Minibinder variants against a MoaD/ThiS family protein

The target is a MoaD/ThiS family protein from Bacteroidota.

Target sequence: MKIQIRTFGPLTDHLTDTELEYSGEPTIAALRRFLLEQYPAIKPVYFRMALGSRMADDGEEIMDGDEVSLMPPFSGG

Starting binder sequence: QNPNYSKAEKEHRGLIGALAVQDEILQMGLSKKEILKISDEFVPYAEKIGLNDPIEKKAFIKELLELANQ

Structure prediction before any mutation:
């Protein structure tokens, strides 16, 4: 499936806005793990994921063409 | 930054930034009143996450205040 990845703050130093070809499990949790494996430089940054216009839980399903935004935590800001 | 973002994309980025703050605050148990009180502290966060365009900042503040008024 194709996922529209958006990144914010320090994450942009390691992963810019891109279209990701993703073939793993269709969940936020699995996508998070895939991104951490693909872009190991973002591992030190705890990040939240938004699905479209809302924050997403790890068990939430993703679909072809979905937009996923990687957000730095507010604290430590 | 990406200078090629359209106005609508900049507004969308502002919305997403505000949602990230809302989710963090909800996990911490802050009330909507407390969110309103600390809105001045959220602007520096917007800049830190790369919302440097005036359109992005305006959308971020608008959405934050709308969430706080719910």
């Amino acid at each position: 499936m194709k996922i529209q990845i958006r990144t914010f703050g320090p994450l942009t130093d390691h992963l810019t806005d891109t279209e990701l070809e993703y073939s793993g499990e269709p969940t936020i949790a699995a996508l998070r793990r895939f991104l951490l494996e693909q872009y190991p430089a973002i591992k030190p940054v705890y990040f939240r994921m938004a699905l479209g216009s809302r924050m997403a839980d790890d068990g939430e399903e993703i679909m072809d063409g979905d937009e996923v935004s990687l957000m730095p935590p507010f604290s430590g800001g | 930054q990406n200078p090629n973002y359209s106005k609508a994309e900049k507004e969308h980025r502002g919305l997403i930034g505000a949602l990230a703050v809302q989710d963090e605050i909800l996990q911490m148990g802050l009330s909507k009143k407390e969110i309103l009180k600390i809105s001045d502290e959220f602007v520096p966060y917007a800049e830190k996450i790369g919302l440097n365009d005036p359109i992005e900042k305006k959308a971020f503040i608008k959405e934050l205040l709308e969430l706080a008024n719910q």

All structures and binding effects described here are predicted by computation, and none has been measured in a laboratory.

1. The first design adds N2P and I25L to the starting binder, and its predicted affinity is much higher. In helix 1, Ile25 makes no stable contact, whereas Leu25 rests against target Phe74. Loop position 2 has no lasting partner as either residue. Binder Ala20 gains contact with target Met55, and binder Glu24 with target Pro73 and the Phe74 backbone, while helix 2 loses some contacts. Leucine's shape may suit the aromatic ring better, but the two mutations are not tested separately. Both enter the baseline.

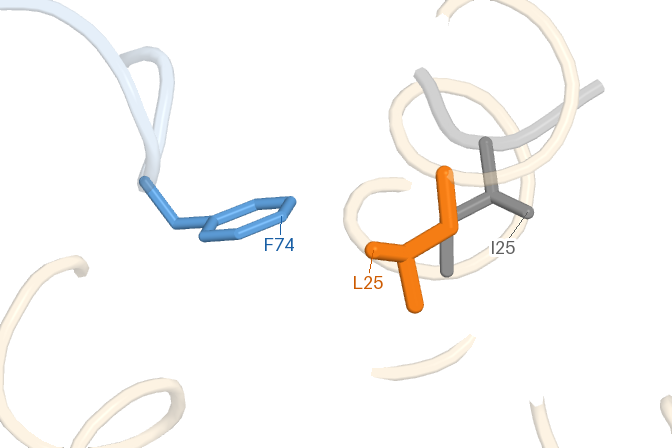
I25L beside target Phe74, with the old side chain in gray, the new one in orange and the target in blue. The close-ups each come from a single predicted structure, whose polar contacts are dashed; the discussion ignores those that don't recur across predictions.

2. L15Q lowers predicted affinity relative to the new baseline. Leu15, in helix 1, only grazes target Ser53, and Gln15 keeps no regular contact. Packing also shifts elsewhere: binder Ile16 leaves target Met71, binder Ala20 leaves target Met55, and target Phe74 exchanges binder Leu25 for Glu41 and Phe42. This wider rearrangement may matter more than the light touch on Ser53. Leu15 stays.

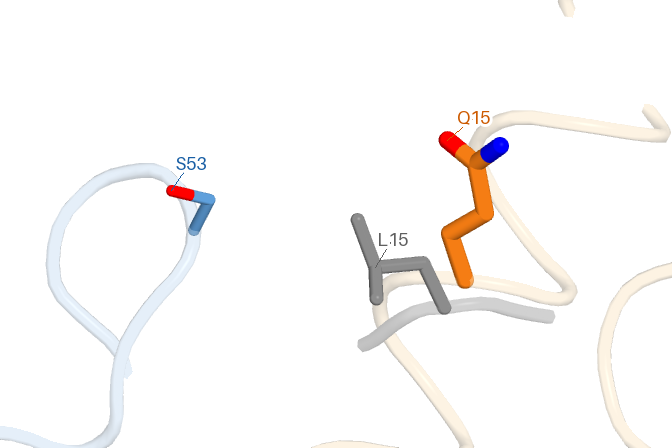
L15Q shown with target Ser53.

3. With L19W, predicted affinity is lower. Leu19 lies in helix 1 against target Ser53 and Met55, but tryptophan, despite its size, keeps only Ser53. The rigid indole probably cannot settle against the methionine as leucine does. A new hydrogen bond from binder Lys48 to the backbone of target Phe74 does not make up the difference, and the baseline keeps Leu19.

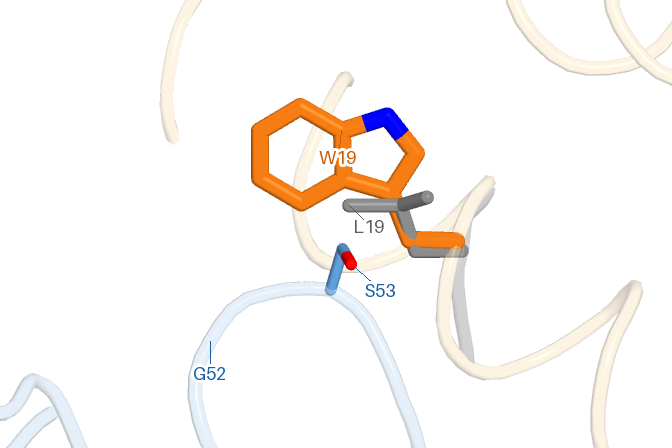
L19W near target Gly52 and Ser53, with the old binder laid onto the new pose.

4. The I16T design has lower predicted affinity. Both residues at this helix 1 position touch target Phe8 and Met71. Threonine, however, is smaller and puts a hydroxyl beside these nonpolar side chains, which likely makes for poorer packing with the same partners. Farther away, target Phe74 loses binder Lys48 and Ile49 and gains Phe42. Ile16 is retained.

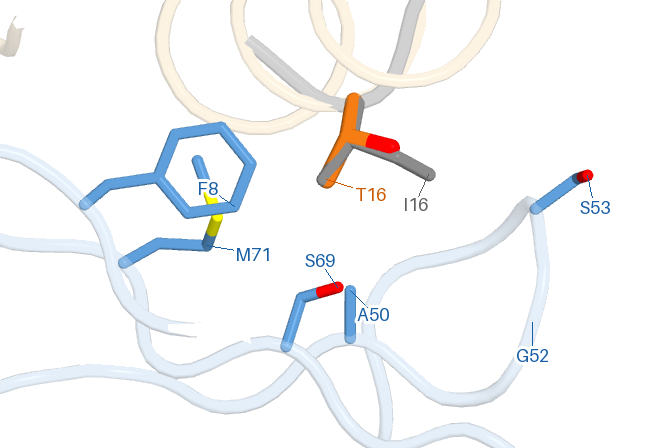
I16T among target Phe8, Ala50, Gly52, Ser53, Ser69 and Met71.

5. Q27L, also in helix 1, gives lower predicted affinity. Gln27 brushes target Arg48, while Leu27 finds no stable partner, and binder Lys48 comes away from target Phe74. A polar amide may be a better neighbor for the charged arginine than a hydrocarbon, although the original contact is too faint to make this a firm explanation. The mutation is dropped.

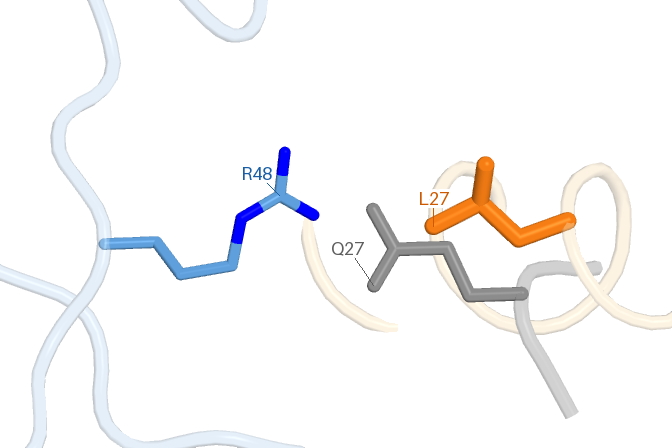
Q27L shown with target Arg48.

6. K37Q raises predicted affinity. Neither lysine nor glutamine at this helix 2 position makes lasting contact with the target, and no other contacts change. The mutation removes a positive charge while keeping a polar, helix-compatible side chain, but the interface itself offers no explanation for the gain. Gln37 joins Pro2 and Leu25 in the baseline.

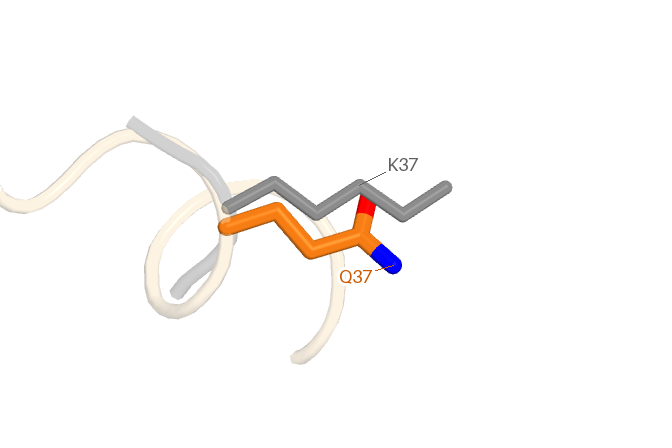
K37Q, with no target residue close enough to be drawn.

7. For Y5F, predicted affinity is much lower. Tyr5 sits in a binder loop, where it lies against target Asp17 and hydrogen-bonds to it. Phenylalanine lacks the hydroxyl, so the bond disappears and the ring hardly reaches the aspartate. Binder Arg13 also loses its hydrogen bond to the backbone of target Thr7. The hydroxyl, a good donor for a carboxylate, appears to hold this end of the interface in place. Tyr5 remains.

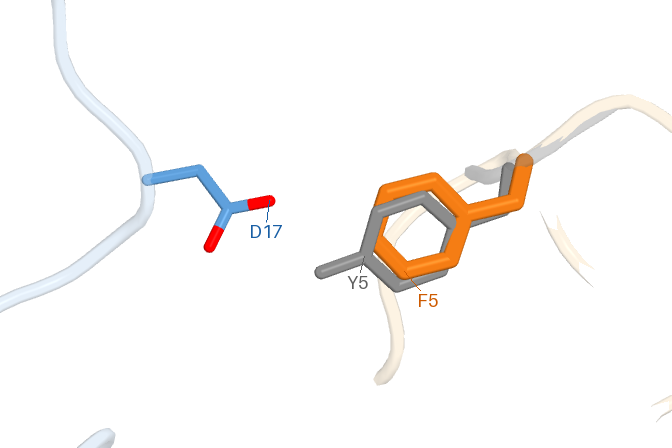
Y5F shown with target Asp17.

8. Y45I yields a design with higher predicted affinity. In helix 2, Ile45 meets target Phe74 just as Tyr45 does, and binder Met28 now reaches target Ser75. An aromatic partner for Phe74 is evidently not required at this position. The smaller, wholly nonpolar side chain may let the target loop carrying Phe74 and Ser75 sit more snugly against helices 1 and 2. Ile45 is carried forward.

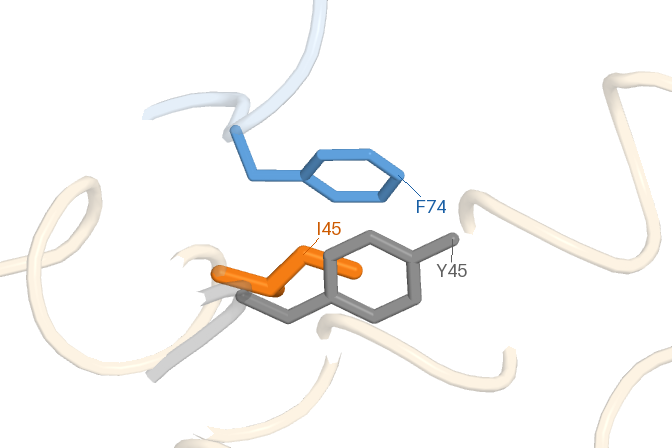
Y45I beside target Phe74.

9. L51F takes predicted affinity below the updated baseline. This loop residue touches target Phe8 as either leucine or phenylalanine. With the larger ring, though, binder Ile49 separates from target Pro72 and binder Met28 from target Phe74. The extra bulk gains no new partner and may push other parts of the binder out of position. Leu51 is kept.

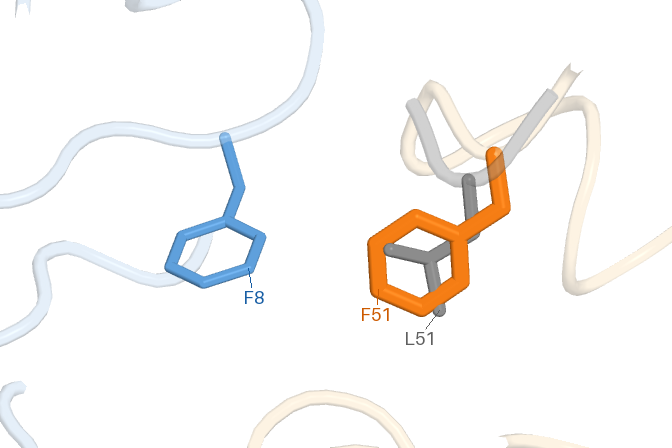
L51F beside target Phe8.

10. E56Q and L64M together lower predicted affinity. Both lie in helix 3, and neither position engages the target before or after mutation. Elsewhere, binder Arg13 gains a salt bridge to target Asp17, while binder Met28 and Ile49 lose target Ser75 and Pro72, respectively. The effect is presumably indirect and cannot be assigned to either mutation alone. Neither is adopted.

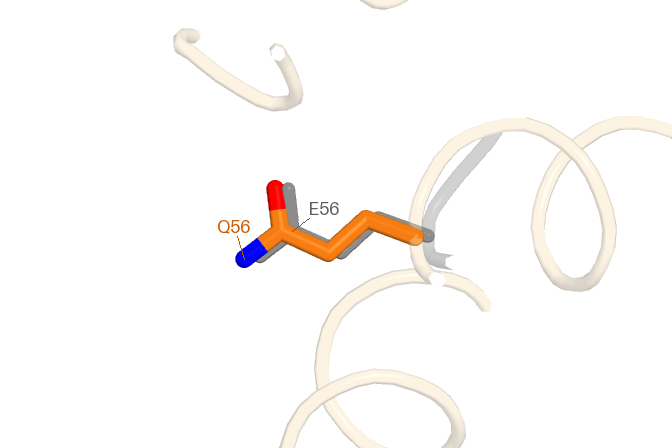
E56Q, with no target residue near enough to appear.

11. With E24S, the design is predicted to have lower affinity. Glu24 extends from helix 1 along target Pro73 and Phe74, hydrogen-bonding to the backbone of Phe74 and Ser75 and to the Ser75 side chain. Ser24 still touches Phe74 and bonds to target Arg48 instead, but seems too short to maintain the network with the loop. Binder Met28 also loses that loop, and binder His12 its packing against target Glu67. Glu24 stays.

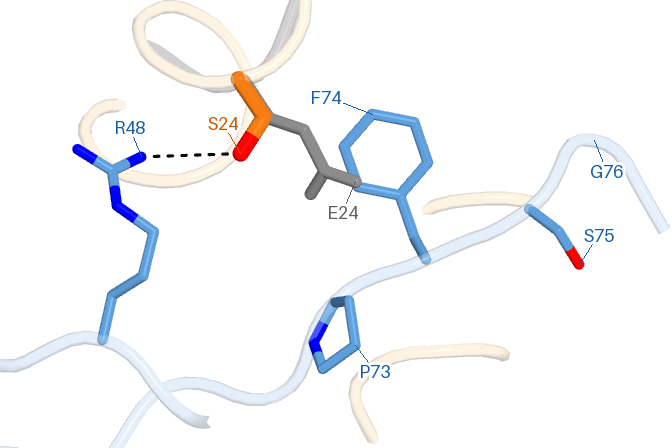
E24S with target Arg48, Pro73, Phe74, Ser75 and Gly76.

12. Combining L19S and A20V in helix 1 makes predicted affinity much lower. Ser19 stays against target Ser53 and bonds to its backbone, but gives up leucine's contact with target Met55. Val20 retains alanine's packing with target Met55 and Met71, yet its backbone no longer bonds to target Arg48. Binder Asp23 and Glu24 lose contacts too. Reduced nonpolar surface at position 19, crowding at position 20, or both could be responsible. The baseline is unchanged.

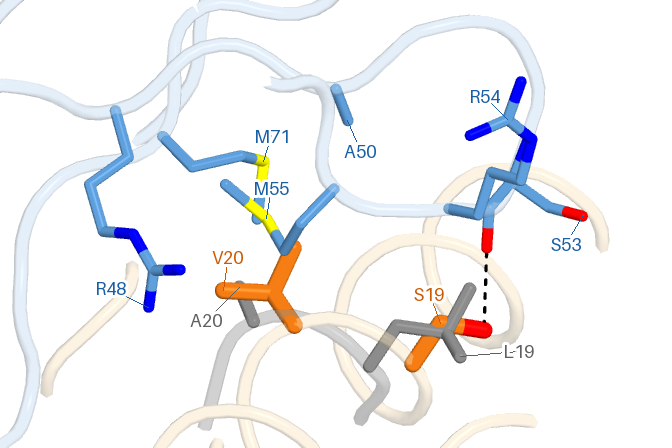
L19S and A20V with target Arg48, Ala50, Ser53, Arg54, Met55 and Met71.

13. When Y5F and L51F are made together, predicted affinity is much lower. In the binder's loops, Phe5 touches target Asp17 without tyrosine's hydrogen bond, and Phe51 takes leucine's place against target Phe8. Binder Ile16 loses target Ser53, and binder Met28 loses target Phe74 and Ser75. Each mutation is unfavorable alone, and designs 7 and 9 suggest that the missing hydroxyl is the larger cost. Neither is carried forward.

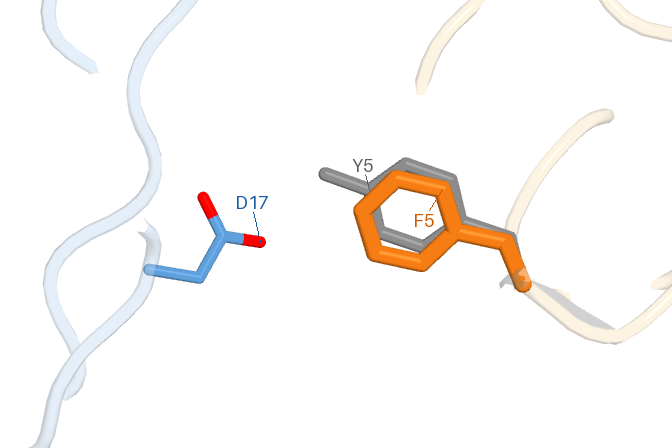
Y5F in the double mutant, shown with target Asp17.

14. A20F lowers predicted affinity sharply. Ala20 nestles against target Met55 and Met71, bringing the helix 1 backbone within hydrogen-bonding reach of target Arg48. The phenylalanine design cannot be placed reliably on the target, so its contacts are unknown. A plausible reading is that a space suited to a methyl group has no room for a ring. Ala20 is retained.

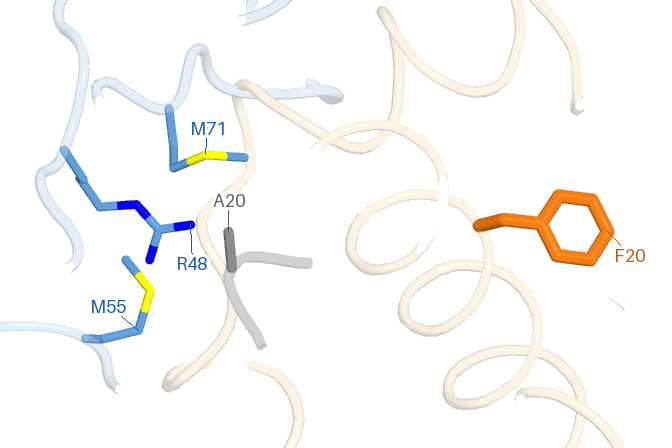
A20F laid onto the earlier design's pose, with target Arg48, Met55 and Met71.

15. L15K leaves predicted affinity about the same. In the current baseline Leu15 rests on target Ser53. Lys15 gives up that contact, and binder Met28 loses target Ser75. Leucine's packing here therefore seems dispensable. Glutamine also lacks the contact yet fares worse in design 2, so the difference may lie in the accompanying rearrangement or in the earlier baseline. Leu15 remains in place.

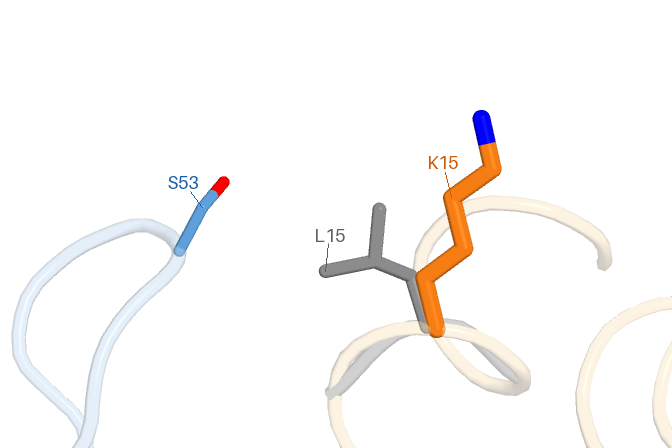
L15K shown with target Ser53.

16. After L19R, predicted affinity is essentially unchanged. Arginine trades leucine's packing against target Ser53 and Met55 for hydrogen bonds to the Ser53 backbone and side chain. Binder His12 shifts its packing from target Glu67 to Ser53, and binder Ile16 loses target Phe8. The new bonds may offset the lost packing, a compensation at Ser53 that tryptophan does not provide in design 3. The baseline keeps Leu19.

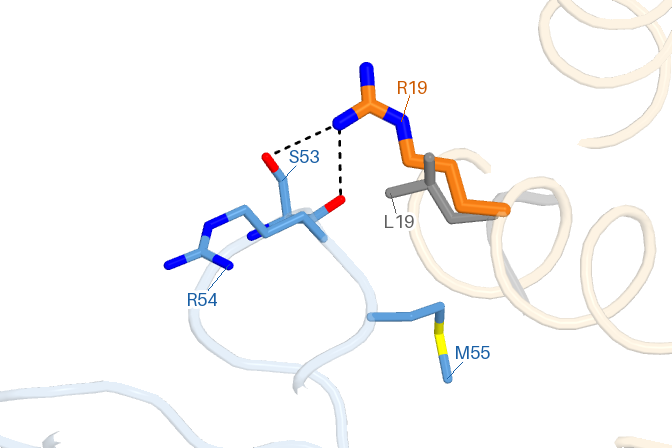
L19R with target Ser53, Arg54 and Met55.

The best design overall is design 8, which carries N2P, I25L, K37Q and Y45I. Its predicted affinity is much higher than that of the starting binder, and its interface is modelled with confidence.

Final binder sequence: QPPNYSKAEKEHRGLIGALAVQDELLQMGLSKKEILQISDEFVPIAEKIGLNDPIEKKAFIKELLELANQ

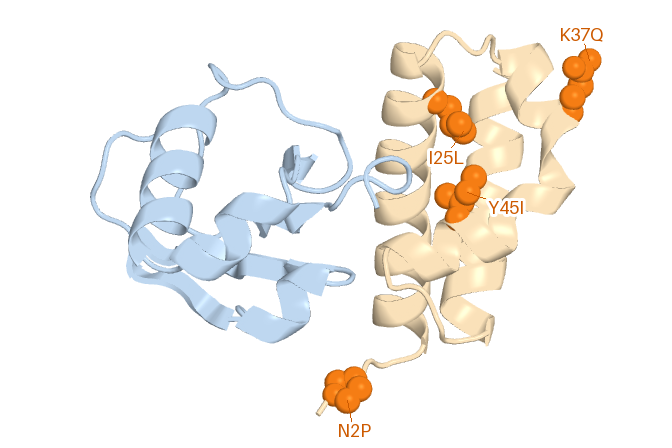
The final complex, with the target in pale blue, the binder in pale orange and the side chains that differ from the start as orange spheres.

The predictions favor a binder that lays helix 1 closely over the nonpolar surface of target Phe8, Met55 and Met71. Isoleucine suits binder position 16 better than threonine, and position 20 does best as a small alanine. Leucine fits positions 19 and 51, although a hydrogen-bonding arginine serves about equally well at 19. Target Phe74 is the other center of packing, contacted by binder Val21, Leu25, Met28, Ile45, Lys48 and Ile49. Medium-sized aliphatic side chains are favored there, with direct support for Ile45 and support for Leu25 only in combination with Pro2.

Around this packing, the predictions favor polar groups with the right reach: a tyrosine hydroxyl at binder position 5 for target Asp17, and a glutamate at 24 for the target loop at Phe74 and Ser75. Binder His12 pairs with target Glu67 and binder Asp23 with target Arg48, though neither is tested by mutation. Glutamine is preferred over leucine at binder position 27 and over lysine at 37, while position 15 tolerates lysine but fares worse with glutamine. For predicted affinity, the main changes to avoid are aromatic bulk at positions 19, 20 and 51, a smaller polar residue at 16, a short side chain at 24, and loss of the hydroxyl at 5.